# Designing a minibinder against an SRPBCC family protein

The target is an SRPBCC family protein from Bacteroidales.

Target sequence: MSTTKITSEILKIESPIRDVYALLSDFSRIGRLVEMAKQMGMTNGLEMDKISEKIESTRFTEDACYITLKGMGELAVKIVEKEEPKLIKLGGDGATPFEFNLWIQLLENGPYDTRMKITFQGELNMVMKMMLKGKLEKGINQLGEGLAKIPYSLLSNSGF

Starting binder: DSIFGEILRDLEPSMELYPKAIEYKRFYDEGYSDPEKMKEYEKLFYKNGISYDDIMKILASLD

Predicted starting complex, target first:
């Protein structure tokens, strides 16, 4: 096992930092957003129904996303640290093939200009590294781009 | 297929192939002691996008 670190490009979000943090720090809101997107057929970067046939089910709580995978059982991505308004740290639990963390870092660059960076860190053996690292690099950037497209202020104003 | 779907599909194979890499290294260090299994494992590696050069890097990491 060796540490693999992947950092996204810096993403611009045209919303106040408080609106961005409020959504990203509450997985139950993320879950409602995902369900709404499925029902409306929206393609705003959170396309859970297009991720994989391997996903049997998902369940969201305030602090966690639980994912049941065909053939692998249940894993969780949990919020393990928060530092309002600038940091949300995630960790894996359950049937994870390797230990990992994800940091979402936010920086206020203006009243409607939040900058976001996503950092992944995982303990991968060499086979996992050969098979997964390039895909994880692409995936971390695609996650950032998808999260940056969420209309945070609109959702906040609607009582979401 | 999304990139996240590819990652999820690769999780179980990546776990399965690691012990086979350890066994392959044992056969290799023993002077190709089980050439039929070594050929079988090479096919599995190739199917999962692991080239011969990648196999050699994996063997070096297991030293």
């Amino acid at each position: 096992m060796s540490t693999t670190k992947i950092t996204s490009e810096i993403l611009k979000i045209e919303s106040p930092i408080r609106d961005v943090y409020a959504l990203l720090s509450d997985f139950s809101r993320i879950g409602r957003l995902v369900e709404m997107a499925k029902q409306m057929g929206m393609t705003n970067g959170l396309e859970m129904d297009k991720i994989s046939e391997k996903i049997e089910s998902t369940r969201f709580t305030e602090d966690a996303c639980y994912i049941t995978l065909k053939g692998m059982g249940e894993l969780a991505v949990k919020i393990v640290e928060k530092e309002e308004p600038k940091l949300i740290k995630l960790g894996g639990d359950g049937a994870t093939p390797f230990e990992f963390n994800l940091w979402i870092q936010l920086l206020e660059n203006g009243p409607y200009d939040t900058r976001m960076k996503i950092t992944f860190q995982g303990e991968l053996n060499m086979v996992m590294k050969m098979m997964l690292k390039g895909k994880l690099e692409k995936g971390i950037n695609q996650l950032g781009e998808g999260l940056a497209k969420i209309p945070y202020s609109l959702l906040s104003n609607s009582g979401f | 297929d999304s990139i996240f779907g590819e990652i999820l599909r690769d999780l179980e194979p990546s776990m399965e192939l690691y012990p086979k890499a350890i066994e392959y290294k044992r056969f290799y260090d023993e002077g190709y002691s089980d050439p039929e299994k070594m050929k079988e494992y090479e096919k599995l590696f190739y199917k999962n996008g692991i080239s011969y050069d990648d196999i050699m890097k994996i063997l070096a990491s297991l030293d």

All structures and changes in binding described here are computed predictions, not measurements.

## Trial 1: Glu12Ile

Glu12, in the binder's first helix, forms a salt bridge with target Lys54 and rests against target Met72. Per the prediction, Glu12Ile appears to compromise binding, so the starting design remains the current lead.

Isoleucine touches target Gly71 and Met72 but loses Lys54. The small nonpolar contact probably does not repay the lost charge pair.

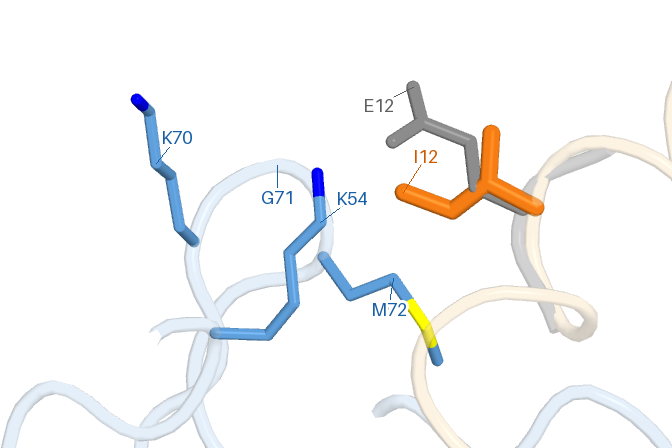
Glu12Ile, with the old side chain in gray, the new one in orange and target Lys54, Lys70, Gly71 and Met72 in blue. Throughout, dashed lines are the polar contacts of just the one model drawn; a bond that most other predictions lack is treated as absent in the text.

## Trial 2: Ile7Leu and Ser14Trp

In helix 1, Ile7 lies against target Lys135 and Leu136, and Ser14 against target Met128 and Met131. The predicted grip of the Ile7Leu/Ser14Trp variant loosens greatly, and the pair is dropped.

No reliable bound arrangement emerges. Tryptophan may be too large for the serine's space, but neither replacement is tested alone.

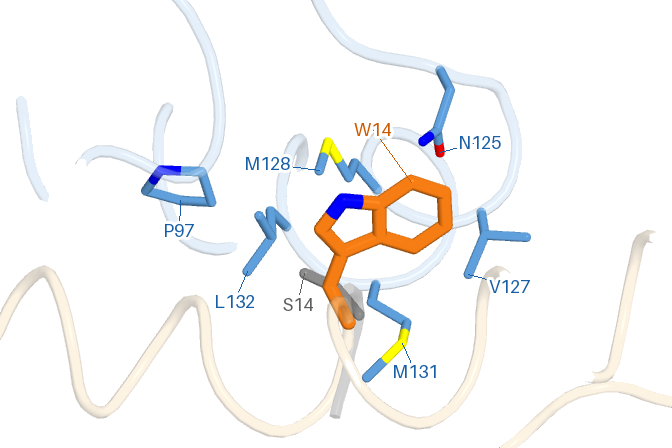
Ser14Trp, overlaid on the earlier pose, near target Met128, Met131 and Leu132.

## Trial 3: Ile58Phe

Ile58, in helix 3, touches target Met126, Val127 and Met130. Should Ile58Phe be made, recognition of the target is expected to continue about unaltered. The current lead keeps isoleucine.

The ring retains only target Met126, while target Met130 trades its contact with binder Lys57 for one with binder Ile50. Extra bulk seems to rearrange this patch without improving it.

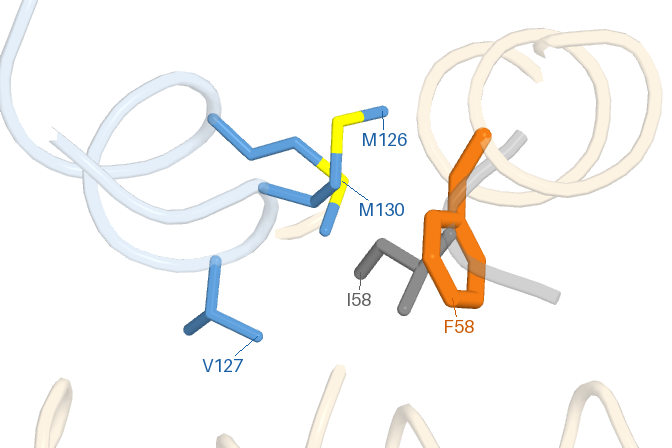
Ile58Phe beside target Met126, Val127 and Met130.

## Trial 4: Glu12Tyr

Binder Glu12, the partner of target Lys54 and Met72, now becomes aromatic. In the model, Glu12Tyr appears to boost binding, and the variant becomes the current lead.

Tyrosine lies against target Lys54, Lys70 and Met72 and hydrogen-bonds to the Lys70 backbone. Nearby, target Met131 exchanges binder Asp10 for Pro13, and target Met72 exchanges binder Leu11 for Met15. A broad ring with a polar tip plausibly outweighs the lost salt bridge, whereas isoleucine has neither the reach nor the hydroxyl.

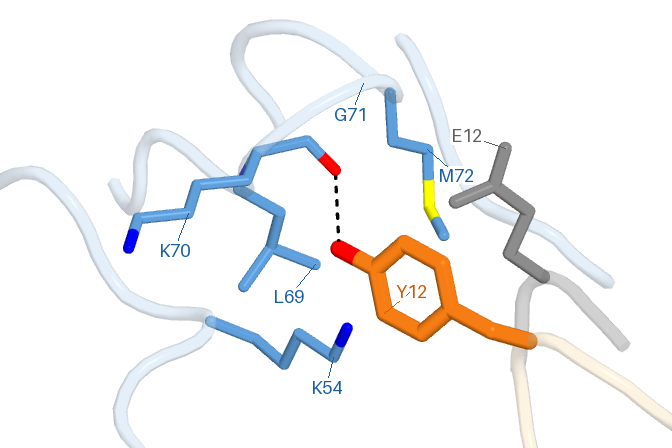
Glu12Tyr among target Lys54, Lys70 and Met72.

## Trial 5: Leu8Met and Asp10Trp

In helix 1, Leu8 nestles against target Ser52, Ile55 and Leu69, while Asp10 forms a salt bridge with target Lys135. The modelled grip of the Leu8Met/Asp10Trp variant loosens sharply, and the current lead stands.

The binder can no longer be placed with confidence. Altered packing, added bulk or the missing charge could each contribute, and this trial cannot separate them.

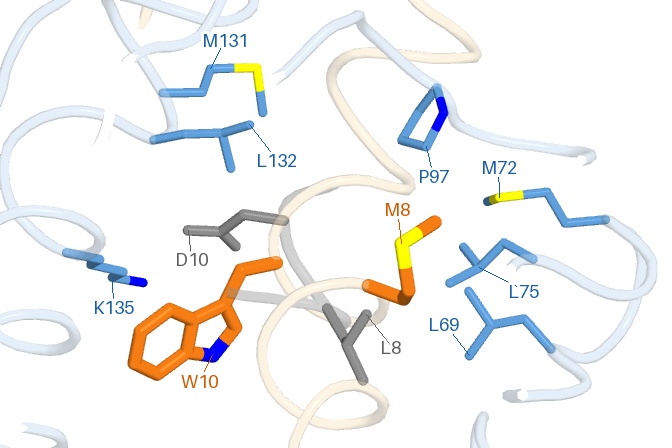
Leu8Met and Asp10Trp, overlaid on the earlier pose, near target Leu69, Met131 and Lys135.

## Trial 6: Asp10Gln

Binder Asp10, paired with target Lys135, now changes alone. Should Asp10Gln be made, recognition is predicted to deteriorate severely, so aspartate stays.

The complex is too uncertain to read contacts from. Glutamine is polar but neutral and longer, suggesting that charge, short reach or both matter here.

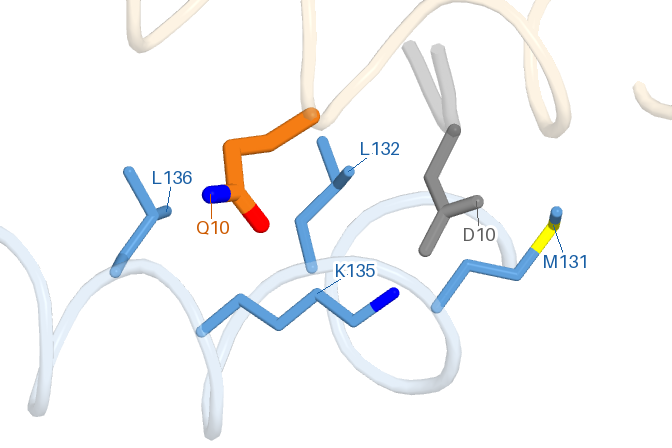
Asp10Gln, overlaid on the earlier pose, near target Met131, Leu132 and Lys135.

## Trial 7: Leu8Met

Binder Leu8 contacts target Ser52, Ile55 and Leu69. By the calculation, Leu8Met alone appears to compromise binding badly, and it is discarded.

No dependable binding mode is found. Both side chains are hydrophobic, so the site probably prefers leucine's branched shape to a longer, more flexible chain. This replacement could suffice to explain trial 5.

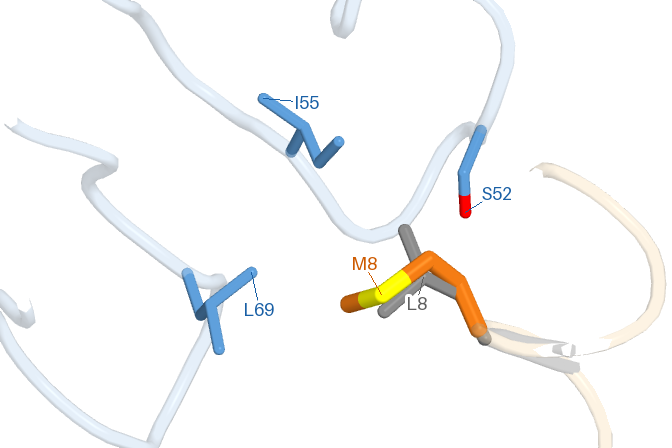
Leu8Met with target Ser52, Ile55 and Leu69.

## Trial 8: Leu11Tyr and Met15Arg

Leu11 and Met15, a turn apart in helix 1, both touch target Pro97, and Met15 also reaches target Met72. The computed grip of the Leu11Tyr/Met15Arg variant loosens drastically, and neither replacement is kept.

The binder's position becomes uncertain. A bulky phenol and a positive charge may suit this nonpolar patch poorly, though their separate effects are unknown.

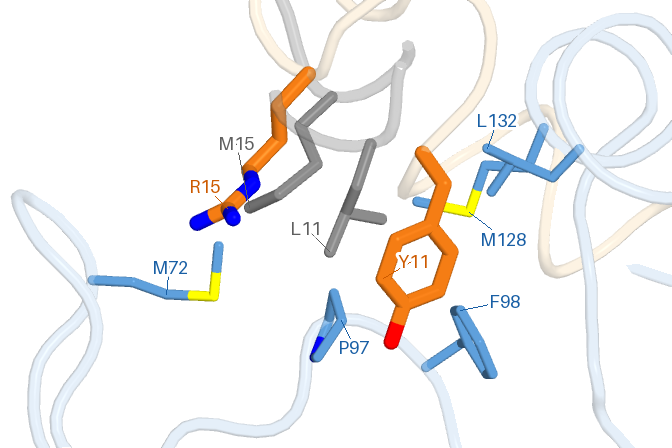
Leu11Tyr and Met15Arg, overlaid on the earlier pose, near target Met72, Pro97 and Phe98.

## Trial 9: Asn48Tyr

Asn48, in helix 2, leans on target Met131. With Asn48Tyr, recognition is expected to deteriorate greatly, so asparagine stays.

Tyrosine still touches target Met131, and binder Ser2, Phe4 and Arg9 pick up target Glu47, Gln142 and Lys54, respectively. However, binder Leu8 loses target Ser52, and binder Tyr12 loses both target Lys54 and its hydrogen bond to Lys70. The larger residue may shift the binder and disturb better contacts far away.

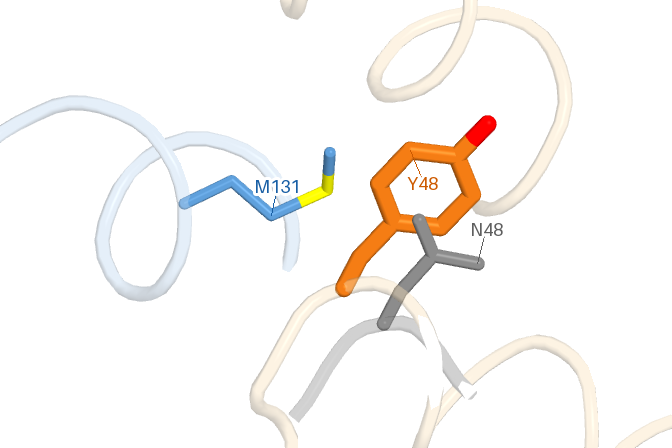
Asn48Tyr beside target Met131.

## Trial 10: Gly5Leu

Gly5, in helix 1, only grazes target Ile51 and Ser52. Per the prediction, Gly5Leu appears to compromise binding severely, and glycine is retained.

Leucine reaches target Glu47, Lys50 and Ile51, but binder Leu8 loses target Ser52 and Ile55, and binder Glu6 loses its salt bridge to target Lys135. The added side chain likely acts as a wedge where the helix needs to sit close.

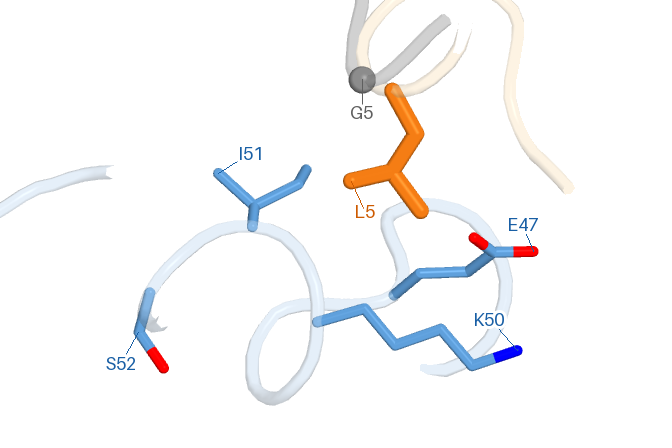
Gly5Leu with target Glu47, Lys50, Ile51 and Ser52.

## Trial 11: Tyr12Lys and Tyr18His

Binder Tyr12 engages target Lys54, Lys70 and Met72, while Tyr18, farther along helix 1, meets target Asn125 and Val127. The predicted grip of the Tyr12Lys/Tyr18His variant loosens greatly, so both tyrosines stay.

No trustworthy complex results. Lysine may be repelled by the target's lysines, and histidine offers a smaller ring, but neither can be singled out.

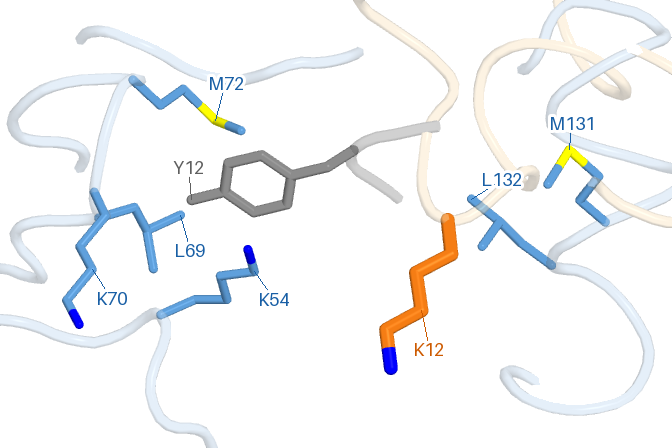
Tyr12Lys, overlaid on the earlier pose, near target Lys54, Lys70 and Met72.

## Trial 12: Phe4Asp

Phe4, early in helix 1, sits against target Ile51, Gly139 and Leu143. Should Phe4Asp be made, recognition is predicted to deteriorate sharply. The current lead is unchanged.

The model settles on no clear placement. Aspartate probably leaves a gap while bringing a charge against a nonpolar surface.

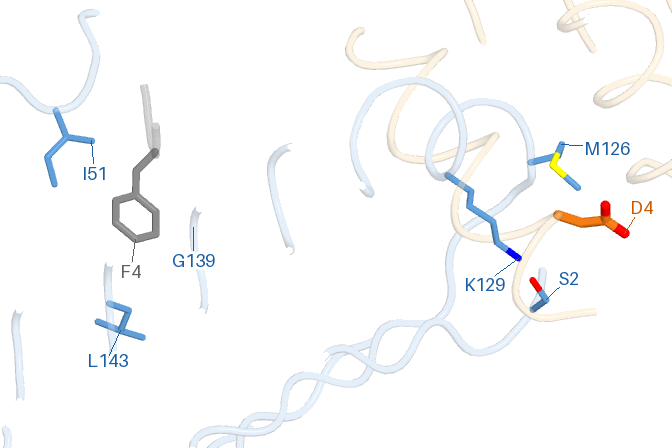
Phe4Asp, overlaid on the earlier pose, near target Ile51, Gly139 and Leu143.

## Trial 13: Asp1Ser

Asp1, at the binder's N-terminus, has no lasting contact with the target. In the model, Asp1Ser appears to boost binding, and it joins Glu12Tyr in the current lead.

Serine makes no steady contact either, so the contacts do not explain the gain.

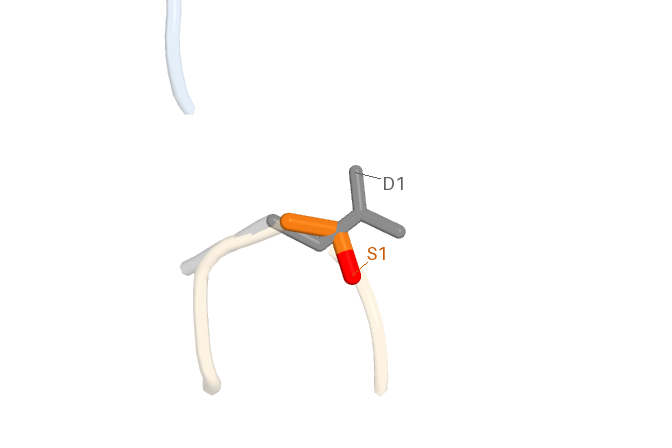
Asp1Ser, with no target residue close enough to draw.

## Trial 14: Tyr12Glu

Binder Tyr12 touches target Lys54, Lys70 and Met72 and hydrogen-bonds to the Lys70 backbone. When Tyr12Glu restores the original residue, the computed grip loosens greatly, so tyrosine stays.

Glutamate only brushes target Lys54 and Met72. Binder Asp10 regains target Met131, but binder Pro13 and Met15 lose target Met131 and Met72, respectively. This supports the idea that the ring also helps seat its neighbors.

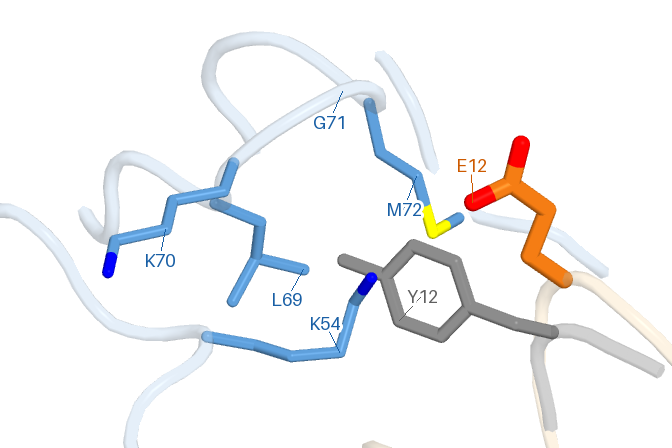
Tyr12Glu among target Lys54, Lys70 and Met72.

## Trial 15: Tyr12Glu and Lys57Glu

The same reversion beside target Lys54, Lys70 and Met72 is paired with Lys57Glu in helix 3, where lysine touches target Met130. Should both be made, recognition is expected to deteriorate severely, and neither is adopted.

This time no bound arrangement is convincing. Tyr12Glu is already very costly alone, and Lys57Glu evidently does not rescue it.

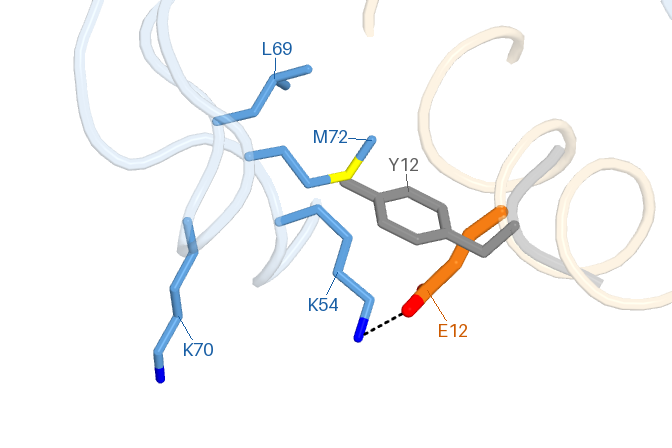
Tyr12Glu with target Lys54, Leu69, Lys70 and Met72.

## Trial 16: Ile3Asp

Ile3, in helix 1, lies along a target helix at Lys135, Lys138, Gly139 and Gln142. By the calculation, Ile3Asp appears to compromise binding badly, and it is dropped.

The binder cannot be positioned reliably. An acid might seem a natural partner for two lysines, but isoleucine probably packs against their hydrocarbon stems, which aspartate would do poorly.

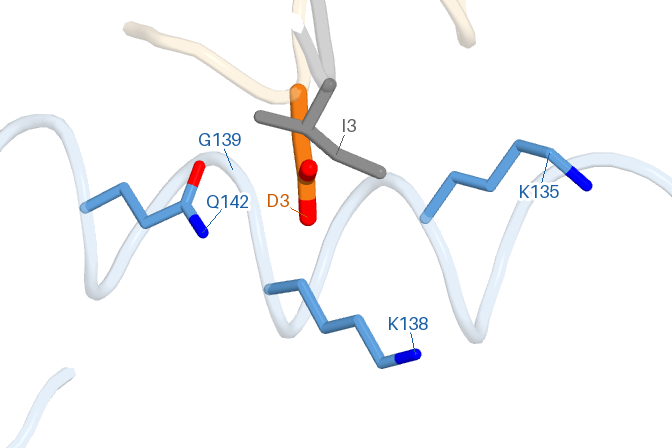
Ile3Asp with target Lys135, Lys138, Gly139 and Gln142.

## Trial 17: Asp10Asn

Binder Asp10, salt-bridged to target Lys135, becomes a neutral residue of similar size. The modelled grip of the Asp10Asn variant loosens, so aspartate stays.

Asparagine touches target Lys135 without the salt bridge. Binder Leu11 gains target Leu132, and binder Pro13 loses target Met131. Both amides fall short of aspartate, which points to charge, and the milder loss than with glutamine suggests that length matters too.

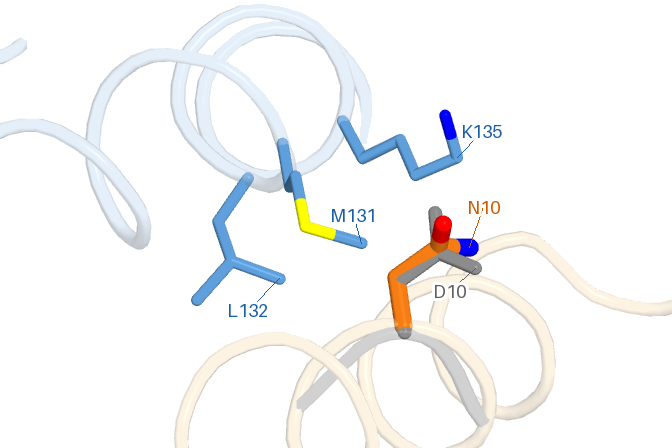
Asp10Asn beside target Met131, Leu132 and Lys135.

## Trial 18: Tyr18Met

Binder Tyr18 rests on target Asn125 and Val127. With Tyr18Met, recognition is predicted to deteriorate greatly, and tyrosine is kept.

Methionine touches the same two residues, so the contacts leave the loss unexplained. The rigid ring or its hydroxyl may supply something methionine lacks.

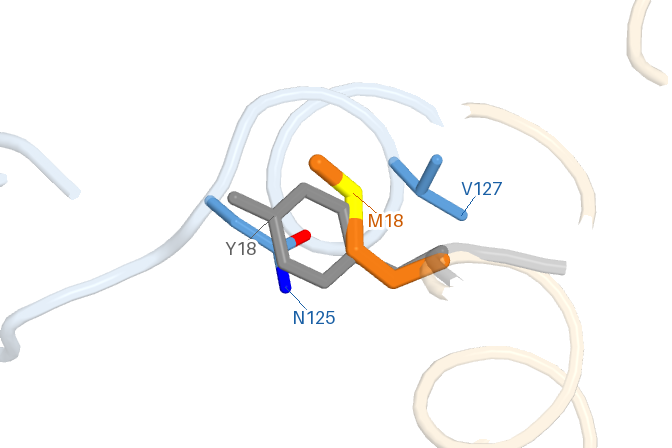
Tyr18Met beside target Asn125 and Val127.

## Trial 19: Pro13Ala and Pro19Lys

In helix 1, Pro13 touches target Met131, while Pro19 has no persistent target contact. Per the prediction, Pro13Ala with Pro19Lys appears to boost binding, and both enter the current lead.

Ala13 only skims target Met131 and Lys19 finds no steady partner, but binder Leu11 gains target Leu132. Proline cannot donate a backbone hydrogen bond, so removing two may give a more regular helix. Neither replacement can be credited alone.

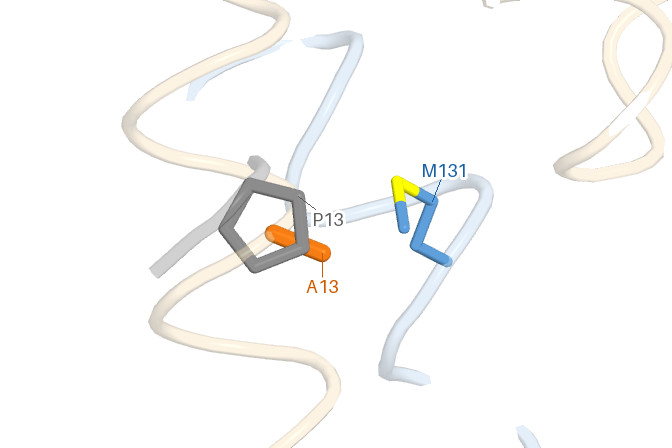
Pro13Ala beside target Met131.

## The best design and what the target wants

The best design carries Asp1Ser, Glu12Tyr, Pro13Ala and Pro19Lys. It is predicted to bind far better than the start, with a confidently modelled interface.

Final binder: SSIFGEILRDLYASMELYKKAIEYKRFYDEGYSDPEKMKEYEKLFYKNGISYDDIMKILASLD

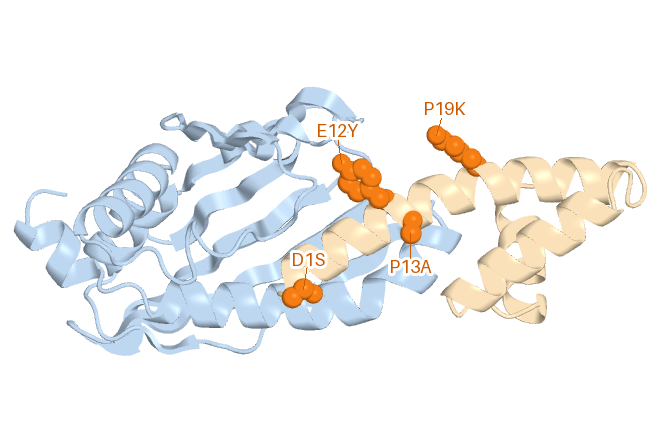
The final complex, with the target in pale blue, the binder in pale orange and side chains that differ from the start as orange spheres.

Binder helix 1 carries most of the interface. The predictions favor hydrophobic side chains at Ile3 and Phe4, leucine over methionine at position 8, and tyrosine over methionine at 18. At 12 they favor tyrosine, whose ring packs while its hydroxyl can reach the target backbone. At 10 they favor a short acid, which joins binder Glu6 in pairing with target Lys135.

Binder Ile7, Leu11, Ser14 and Met15 complete this face, although they are changed only in pairs. Helix 3 covers target Met126, Val127 and Met130, where phenylalanine at binder position 58 brings no predicted gain. Serine at position 1 and the joint replacement of the two prolines are also favored.

The predictions argue against acids at binder positions 3, 4 and 12, neutral amides at 10, and bulky residues at 5 and 48, where new contacts come at the expense of existing ones.